# A nanobody against the UPF0102 protein J4N31_05215

The starting design is a 115-residue nanobody that sits across a helix and neighbouring strands of its target, the UPF0102 protein J4N31_05215 from a Chloroflexota bacterium. All structures and changes in binding here are predictions, not measurements.

Target: MPSARSTLGTRGEALAAAHLEGLGMRIAARNYRSRYGEVDLVAHDGDTLVFVEVKTRRTSSYGTPEESVTPRKLDRLAKTAALYLQEHGLEQRPWRVDLLAIKLGKDGPSINHVRSIVERDPA

Starting design: QVQLVESGGGLVQAGGSLRLSCAASGFKNPPVVAAWYRQAPGKEREWVAAIEYLNGDFKYADSVKGRFTISRDNAKNTVYLQMNSLKPEDTAVYYCYVLQYERYWGQGTQVTVSA

Computed backbone of the complex, before any changes:
């Protein structure tokens, strides 16, 4: 059920969770925190662990974030994901980091789901 | 006032086909996601297929891939599930799911596949 008092960020995360569930994913954690940073959502997509960064903006908001994530944030997300996997004994499972870029505006919501924003290529 | 009405269920022999419809009314704007779920007696509800409206991408559960096709008709605000090569294990109540600002569920339509 929707919250009558949701802040922009809380509303965005609720919509993000519903989006992932609608795609057949199962939410495993919300707002997971580590010493490196935090991940907004953790979900199972079958055997794959998906770590999700949620960015929410209003269409009229000045200076809202782009549909990309800075290299520093990507590094922190990857390190936080690695800790989650270690803590849960899931180191051998395939995993990825996704971005959900959410616009909330007068014309309804839209979600741009950008998959696999973290690269693990050593070369 | 948003309403989702499923139709097209029924009894069919194994190997047969059915087409489910989910008619949506009361939406002012397009959905973000539409999906089909199903629930067999004594089992948990299971995700079947989905469509992402912005990207136009389709996604299917492994158990139905190649047999089921999700589609939409935006002019009629309707989502479809074409089910081919039906098996007894496809027997379930099928539910339409639509996400916009909130989650919306239909009441379900029964599909029964006899051996």
């Amino acid at each position: 059920m929707p919250s009558a008092r949701s802040t922009l960020g809380t509303r965005g995360e609720a919509l993000a969770a519903a989006h992932l569930e609608g795609l057949g994913m199962r939410i495993a954690a919300r707002n997971y925190r580590s010493r490196y940073g935090e991940v907004d959502l953790v979900a199972h997509d079958g055997d794959t662990l998906v770590f999700v960064e949620v960015k929410t903006r209003r269409t009229s908001s000045y200076g809202t974030p782009e549909e990309s994530v800075t290299p520093r944030k990507l590094d922190r997300l990857a390190k936080t994901a690695a800790l989650y996997l270690q803590e849960h004994g899931l180191e051998q499972r395939p995993w990825r980091v996704d971005l959900l870029a959410i616009k909330l505006g007068k014309d309804g919501p839209s979600i741009n789901h950008v998959r696999s924003i973290v690269e693990r290529d050593p070369a | 006032q948003v309403q989702l009405v499923e139709s097209g269920g029924g009894l069919v022999q194994a190997g047969g086909s059915l087409r489910l419809s989910c008619a949506a009314s009361g939406f002012k704007n397009p959905p973000v996601v539409a999906a089909w779920y199903r629930q067999a007696p004594g089992k948990e509800r299971e995700w079947v297929a989905a469509i992402e409206y912005l990207n136009g991408d389709f996604k299917y559960a492994d158990s139905v891939k190649g047999r089921f096709t999700i589609s939409r008709d935006n002019a009629k605000n309707t989502v479809y599930l074409q089910m081919n090569s039906l098996k007894p294990e496809d027997t379930a109540v099928y539910y339409c799911y639509v996400l916009q600002y909130e989650r919306y569920w239909g009441q379900g339509t029964q599909v029964t596949v006899s051996a």

Numbering is sequential along each chain, and residues are the binder's unless called the target's. Val33, Tyr37, Trp47, Ala50, Tyr97 and Leu99 gather around the target helix that ends at Leu23. Glu52, Lys59 and Arg103 form salt bridges with target Arg115, Asp45 and Glu21, respectively. Parts of CDR1 and CDR3 meet the target's turn from Gly105 to Pro109.

Each mutant is made from, and compared with, the best design so far, called the template. Its swaps carry forward only if it scores above that template.

## The helix face and its borders

Tyr97Arg with Tyr101Asn scores far below the starting template. In CDR3, Tyr97 hydrogen-bonds to the backbone of target Ala18, and Tyr101 to that of target Gly105 while lying against target Gly108 and Pro109. The mutant cannot be placed reliably, so a cost from losing aromatic packing is only an inference.

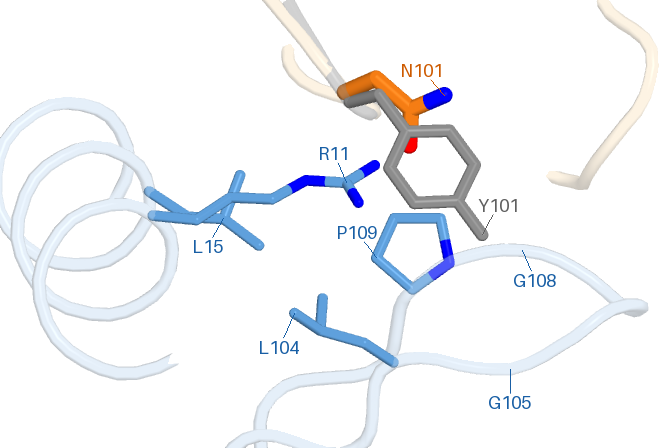
Tyr101Asn overlaid on the template's pose near target Gly105 and Pro109, with the old side chain gray, the new orange and target residues blue. Each close-up shows one of several predicted models, with close polar atoms joined by dashes; the discussion ignores those that don't recur across predictions.

Glu52Asp with Asn55Gln, both in CDR2, also scores far below the template. Asp52 still touches target Leu23 but loses target His19 and the salt bridge to target Arg115, probably because it is one carbon shorter. Gln55 gains a hydrogen bond to the backbone of target His113, which apparently does not compensate.

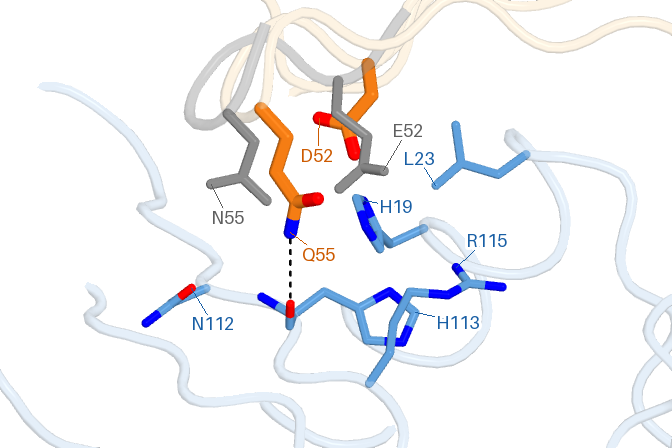
Glu52Asp and Asn55Gln beside target His19, Leu23, His113 and Arg115.

Pairing Asn55Val with Leu99Ile gives a mutant that scores far below the template. Asn55 only grazes the target, whereas Leu99 rests on target Leu15, Ala18 and His19. Isoleucine branches nearer the backbone and may fit this helix face poorly, but there is no dependable pose to check.

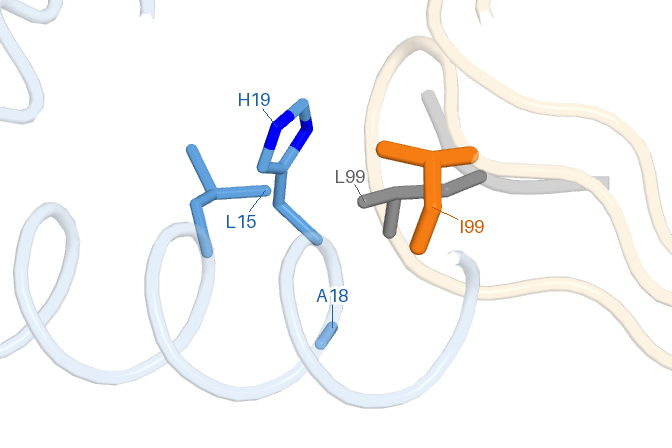
Leu99Ile beside target Leu15, Ala18 and His19.

Asn29Asp with Glu102Pro scores far below the template. Asn29 lies against target Asp107 and Gly108, while Asp29 hardly reaches that aspartate, perhaps through charge repulsion. Position 102 has no lasting contact either way, but proline may distort CDR3: Gln100 leaves target Pro109, and Tyr101 loses its hydrogen bond.

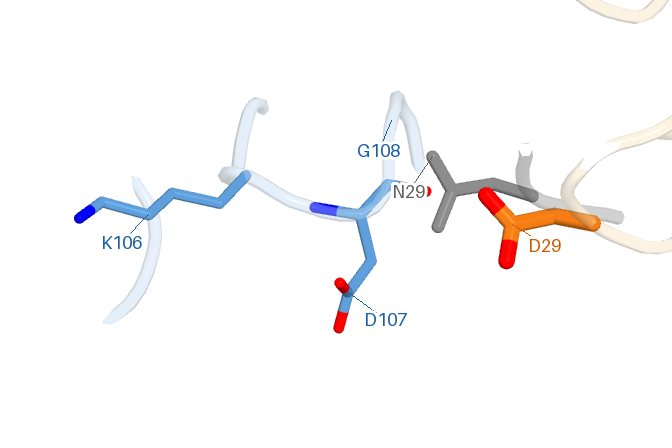
Asn29Asp near target Lys106, Asp107 and Gly108.

The mutant carrying Lys59Met and Tyr101Phe scores far below the template. Its placement is uncertain, but both swaps remove a polar group in use. The amino group of Lys59 pairs with target Asp45, and the Tyr101 hydroxyl presumably supplies the bond to target Gly105.

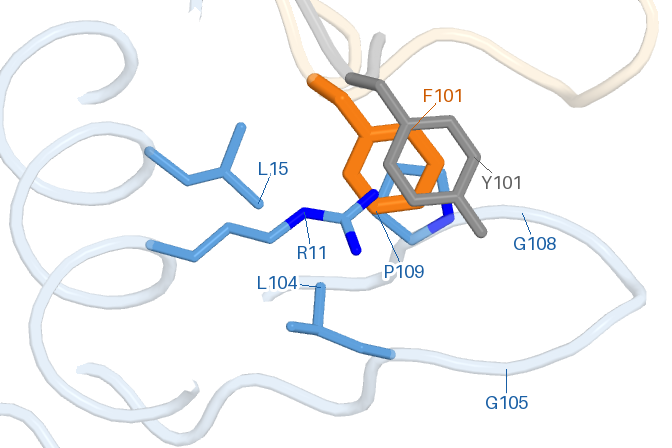
Tyr101Phe overlaid on the template's pose near target Gly105, Gly108 and Pro109.

Val33Lys with Asp57Tyr likewise scores far below the template. Val33 in CDR1 sits against target His19 and Gly22, and Asp57 just brushes target Arg115. No trustworthy pose emerges, though burying a charged lysine against the helix is a plausible cost.

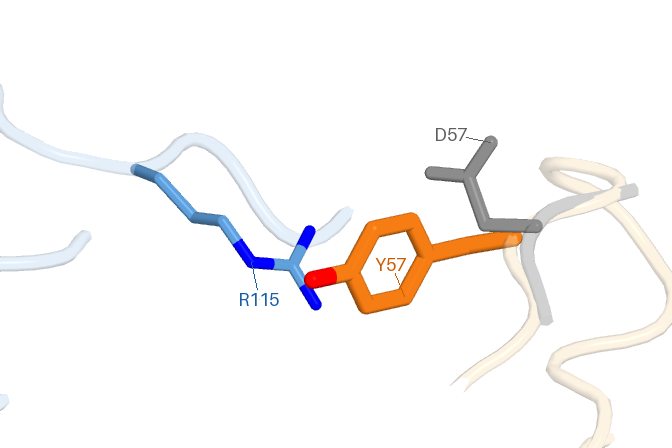
Asp57Tyr overlaid on the template's pose beside target Arg115.

Together, Tyr97Phe and Arg103Phe score far below the template. Phenylalanine can reproduce neither the hydrogen bond from Tyr97 to target Ala18 nor the salt bridge from Arg103 to target Glu21. The complex is not predicted with confidence, and this mutant alone cannot separate the two losses.

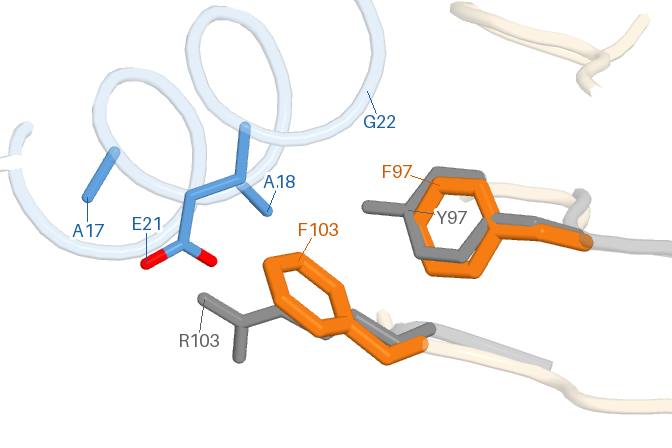
Arg103Phe and Tyr97Phe overlaid on the template's pose near target Ala18, Glu21 and Gly22.

## CDR3 between helix and turn

Lys59Tyr with Tyr101Lys scores far below the template. The swaps remove the positive charge facing target Asp45 and replace the ring on target Pro109 with a flexible, charged chain. Either could matter, and the new contacts cannot be read reliably.

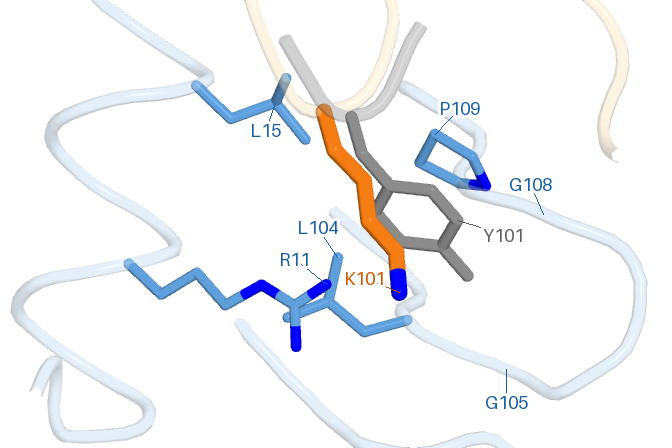
Tyr101Lys overlaid on the template's pose near target Arg11, Gly108 and Pro109.

Combining Glu52Asp with Leu99Arg also scores far below the template. The acid facing target Arg115 is shortened again, and a charge replaces the leucine on target Leu15 and Ala18. That nonpolar patch probably suits arginine badly, although the mutant finds no clear position.

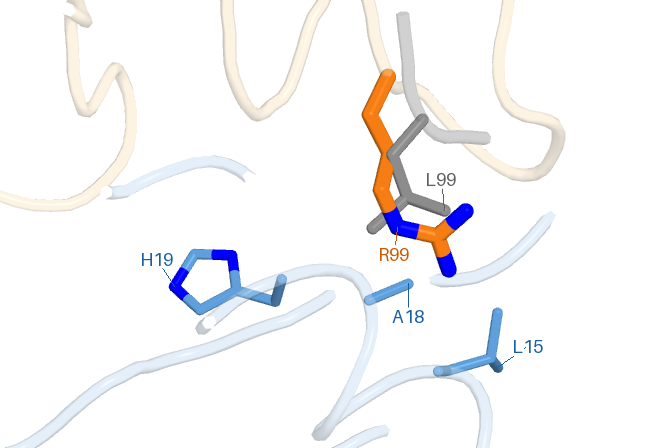
Leu99Arg beside target Leu15, Ala18 and His19.

Gln100Phe with Tyr101Trp scores above the template. Phe100 covers target Gly108 as well as target Pro109. Trp101 gives up the hydrogen bond to target Gly105, but stays on the turn and reaches target Arg11 and Leu104. Broader aromatic packing seems to outweigh that bond and the contacts lost by Asn29 and Leu99, with target Gly108 and Leu15 respectively. Glycine and proline offer surfaces that flat rings can approach closely. Neither swap is tested alone, and both enter the new template.

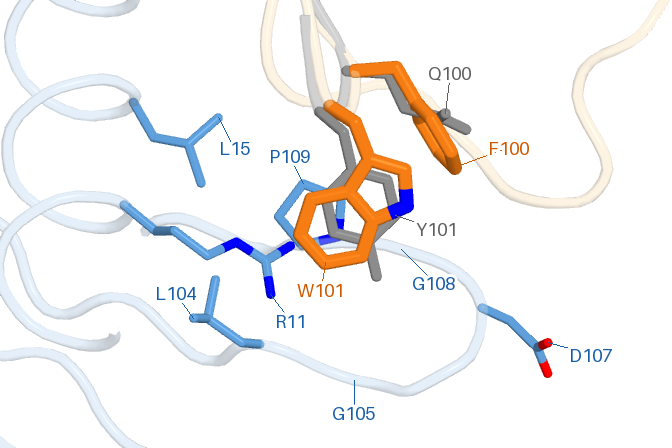
Gln100Phe and Tyr101Trp among target Arg11, Leu104, Gly108 and Pro109.

## The helix tip and the adjoining strand

Ala35Phe with Tyr97Leu scores far below this new template. Ala35 only skims target Gly22, so a phenyl ring may crowd the helix tip, while leucine removes the ring resting on the same glycine. Without a credible pose, both explanations remain tentative.

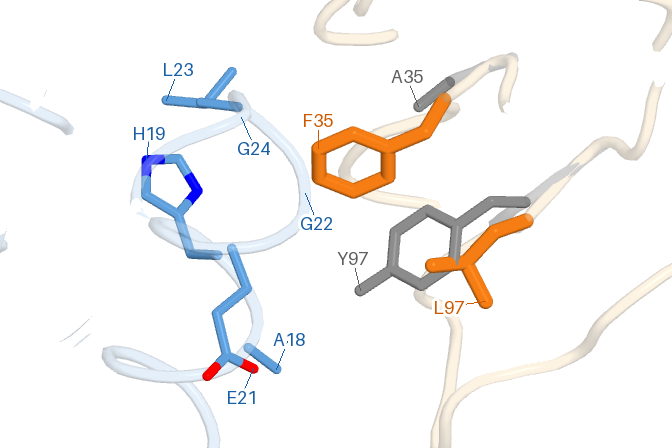
Ala35Phe and Tyr97Leu overlaid on the template's pose near target Ala18 and Gly22.

Val33Ile with Asn55Asp scores below the template. Ile33 keeps target His19 and Gly22 and adds target Leu23, while Asp55 loses the faint contacts with target Asn112, His113 and Arg115. These small changes do not clearly explain the decline.

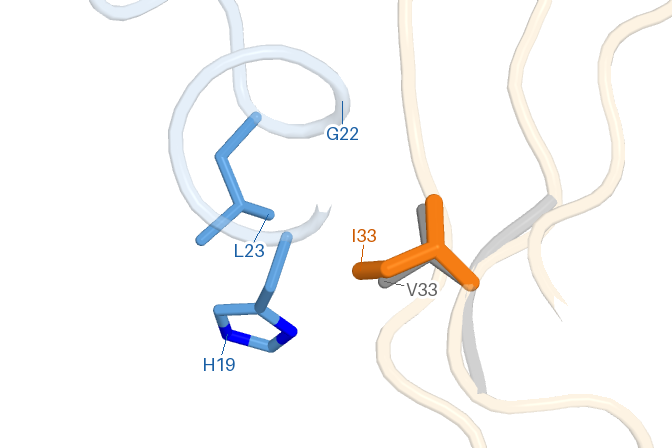
Val33Ile beside target His19, Gly22 and Leu23.

Leu54Ile with Tyr97Phe scores about level with the template, so neither is kept. Position 54 moves from target Asn112 to target Ser110 and Ile111, and Lys28 picks up target Asp107. Phe97 stays on target Gly22 without the bond to target Ala18. That bond therefore looks dispensable, which casts suspicion on Arg103Phe in the earlier pairing, although the template differed then.

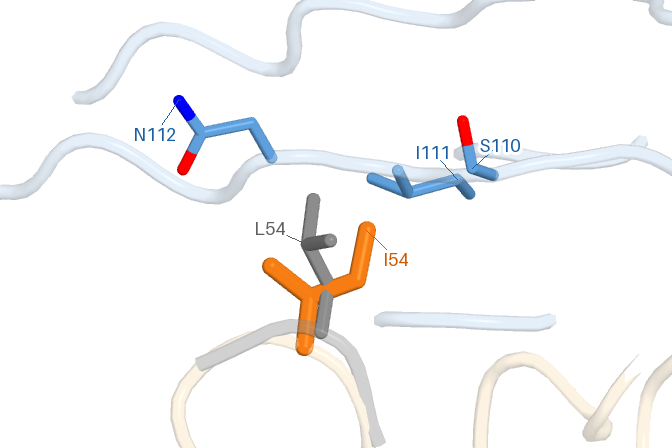
Leu54Ile along target Ser110, Ile111 and Asn112.

With Val32Tyr and Lys59Leu, the design scores far below the template. The whole binder shifts: position 32 leaves target Pro109 and Ile111 and merely grazes target Ala101 and Asn112, while position 59 trades target Leu23 and Asp45 for target Thr70. Extra bulk, a missing salt bridge or both may dislodge it.

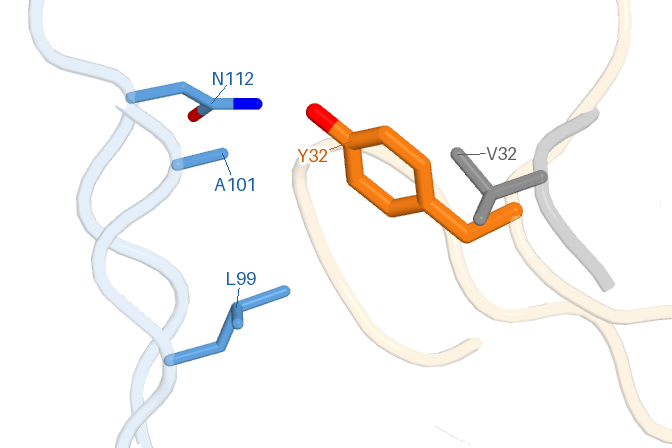
Val32Tyr near target Leu99, Ala101 and Asn112, with the old binder overlaid on the new pose.

Asn55Gln with Lys59Met scores far below the template. Methionine has roughly lysine's reach, but cannot replace its salt bridge to target Asp45 or its hydrogen bond to the backbone of target Leu23. The mutant's pose is unresolved, and Gln55 may share the blame.

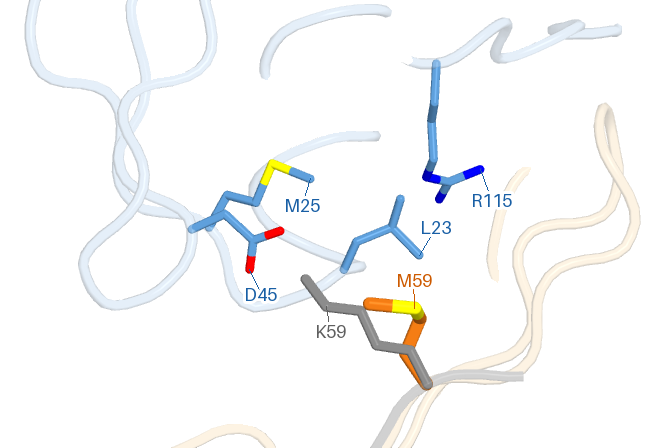
Lys59Met overlaid on the template's pose near target Leu23 and Asp45.

## Around the rim and back to the helix

Leu54Thr with Trp101Leu scores below the template. Thr54 exchanges packing on target Asn112 for a hydrogen bond to the backbone of target Ile111. Leu101 retains only target Pro109, and Lys59 stops packing against target Leu23. Leucine is probably too small to span the surface that tryptophan covers.

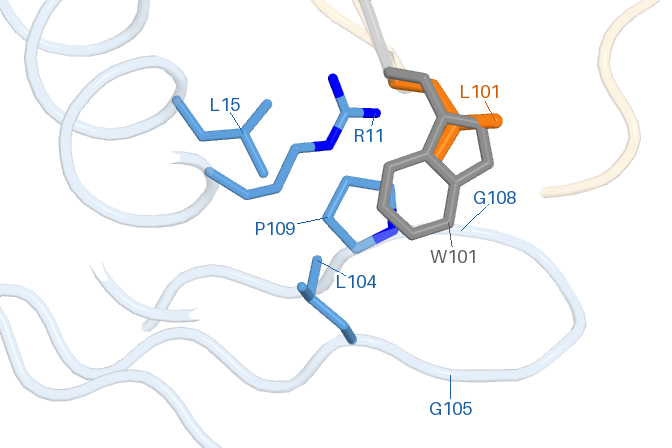
Trp101Leu among target Arg11, Leu104, Gly108 and Pro109.

The Asp57Pro and Arg103Tyr mutant scores far below the template. In this template Asp57 forms a salt bridge with target Arg115, as Arg103 does with target Glu21. Both bridges vanish, and the replacements scarcely meet the target. The lost charge pairing is a likely cause, and proline may also strain CDR2.

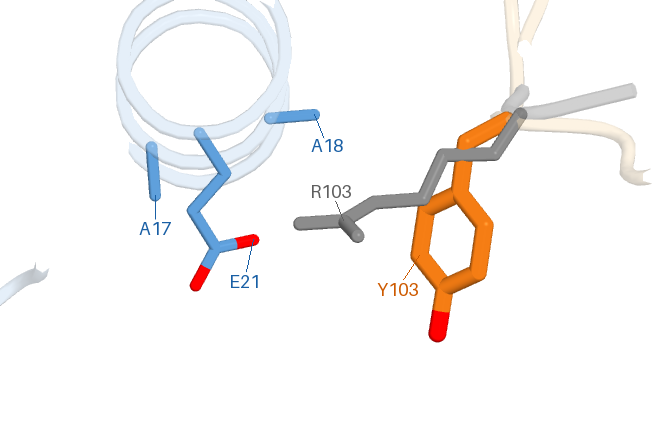
Arg103Tyr beside target Ala17, Ala18 and Glu21.

Val33Leu with Asp57Tyr scores above the template, and both swaps carry forward. Leu33 keeps target His19 and Gly22, while Tyr57 replaces the salt bridge with packing against target Leu23 and Arg115. Glu52 and Asn55 gain hydrogen bonds to target His19 and Asn112, respectively, although Glu52 leaves target Leu23 and Tyr97 loses its helix contacts. A ring can lie along both leucine and arginine, which may help, but the credit belongs to the pair. Asp57Tyr fared badly alongside Val33Lys, which now points to the lysine.

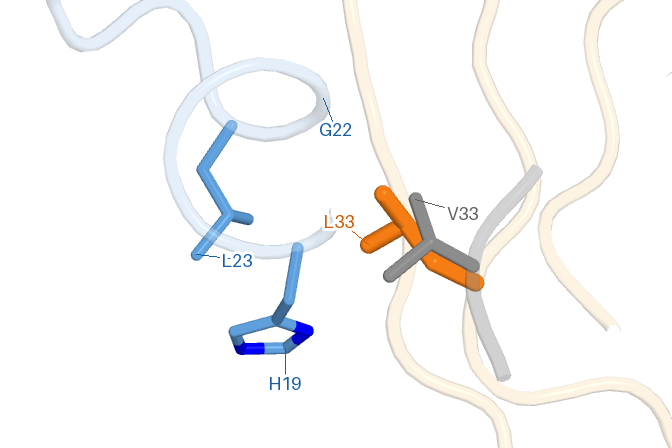
Val33Leu beside target His19, Gly22 and Leu23.

Leu33Tyr with Asn55Asp scores far below the updated template. Tyrosine may be too bulky for the space at target His19 and Gly22, and aspartate lacks the amide with which Asn55 can donate a hydrogen bond to target Asn112. The predicted complex is too uncertain to confirm either idea.

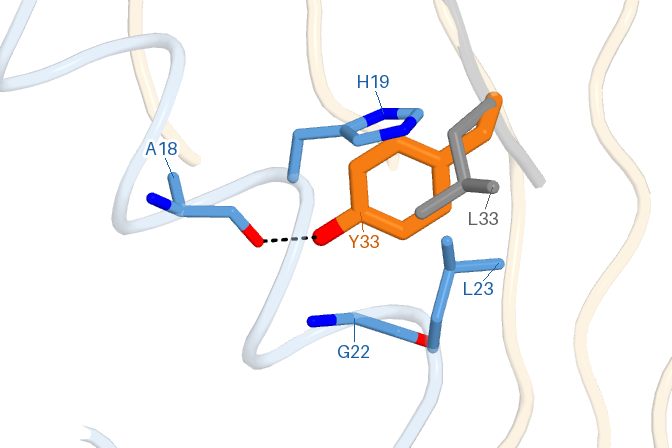
Leu33Tyr near target Ala18, His19, Gly22 and Leu23.

## The whole interface

The best design carries Val33Leu, Asp57Tyr, Gln100Phe and Tyr101Trp. It scores far above the start, and its interface is predicted with confidence.

Final design: QVQLVESGGGLVQAGGSLRLSCAASGFKNPPVLAAWYRQAPGKEREWVAAIEYLNGYFKYADSVKGRFTISRDNAKNTVYLQMNSLKPEDTAVYYCYVLFWERYWGQGTQVTVSA

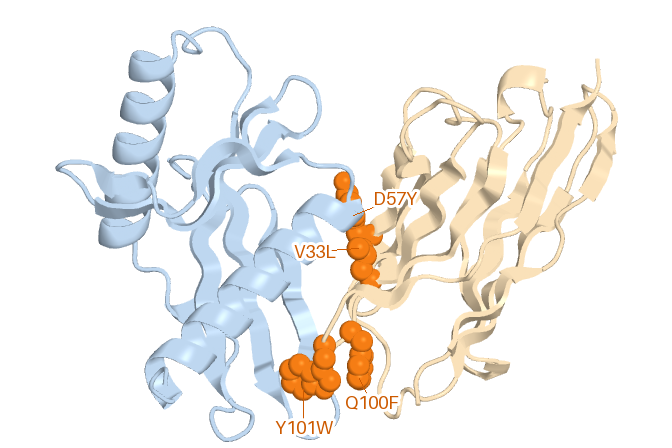
The final complex, with the target pale blue, the binder pale orange and the changed side chains as orange spheres.

Because the swaps come in pairs, preferences at single positions are inferences. At the target's Gly108 and Pro109, the predictions favor broad aromatic side chains, Phe100 and Trp101, beside a compact Val32. Along the helix they favor medium-sized nonpolar ones, Leu33 and Leu99, with Tyr57 covering target Leu23 and Arg115. Framework Tyr37 and Trp47, never varied, hydrogen-bond to the backbone at the helix tip.

Around this packing, the predictions favor keeping the long charged side chains of Glu52, Lys59 and Arg103 opposite target Arg115, Asp45 and Glu21, along with the amide of Asn55. They disfavor shortening or neutralizing those charges, putting a charge at 33 or 99, shrinking 101, and placing large rings at 32, 33 or 35.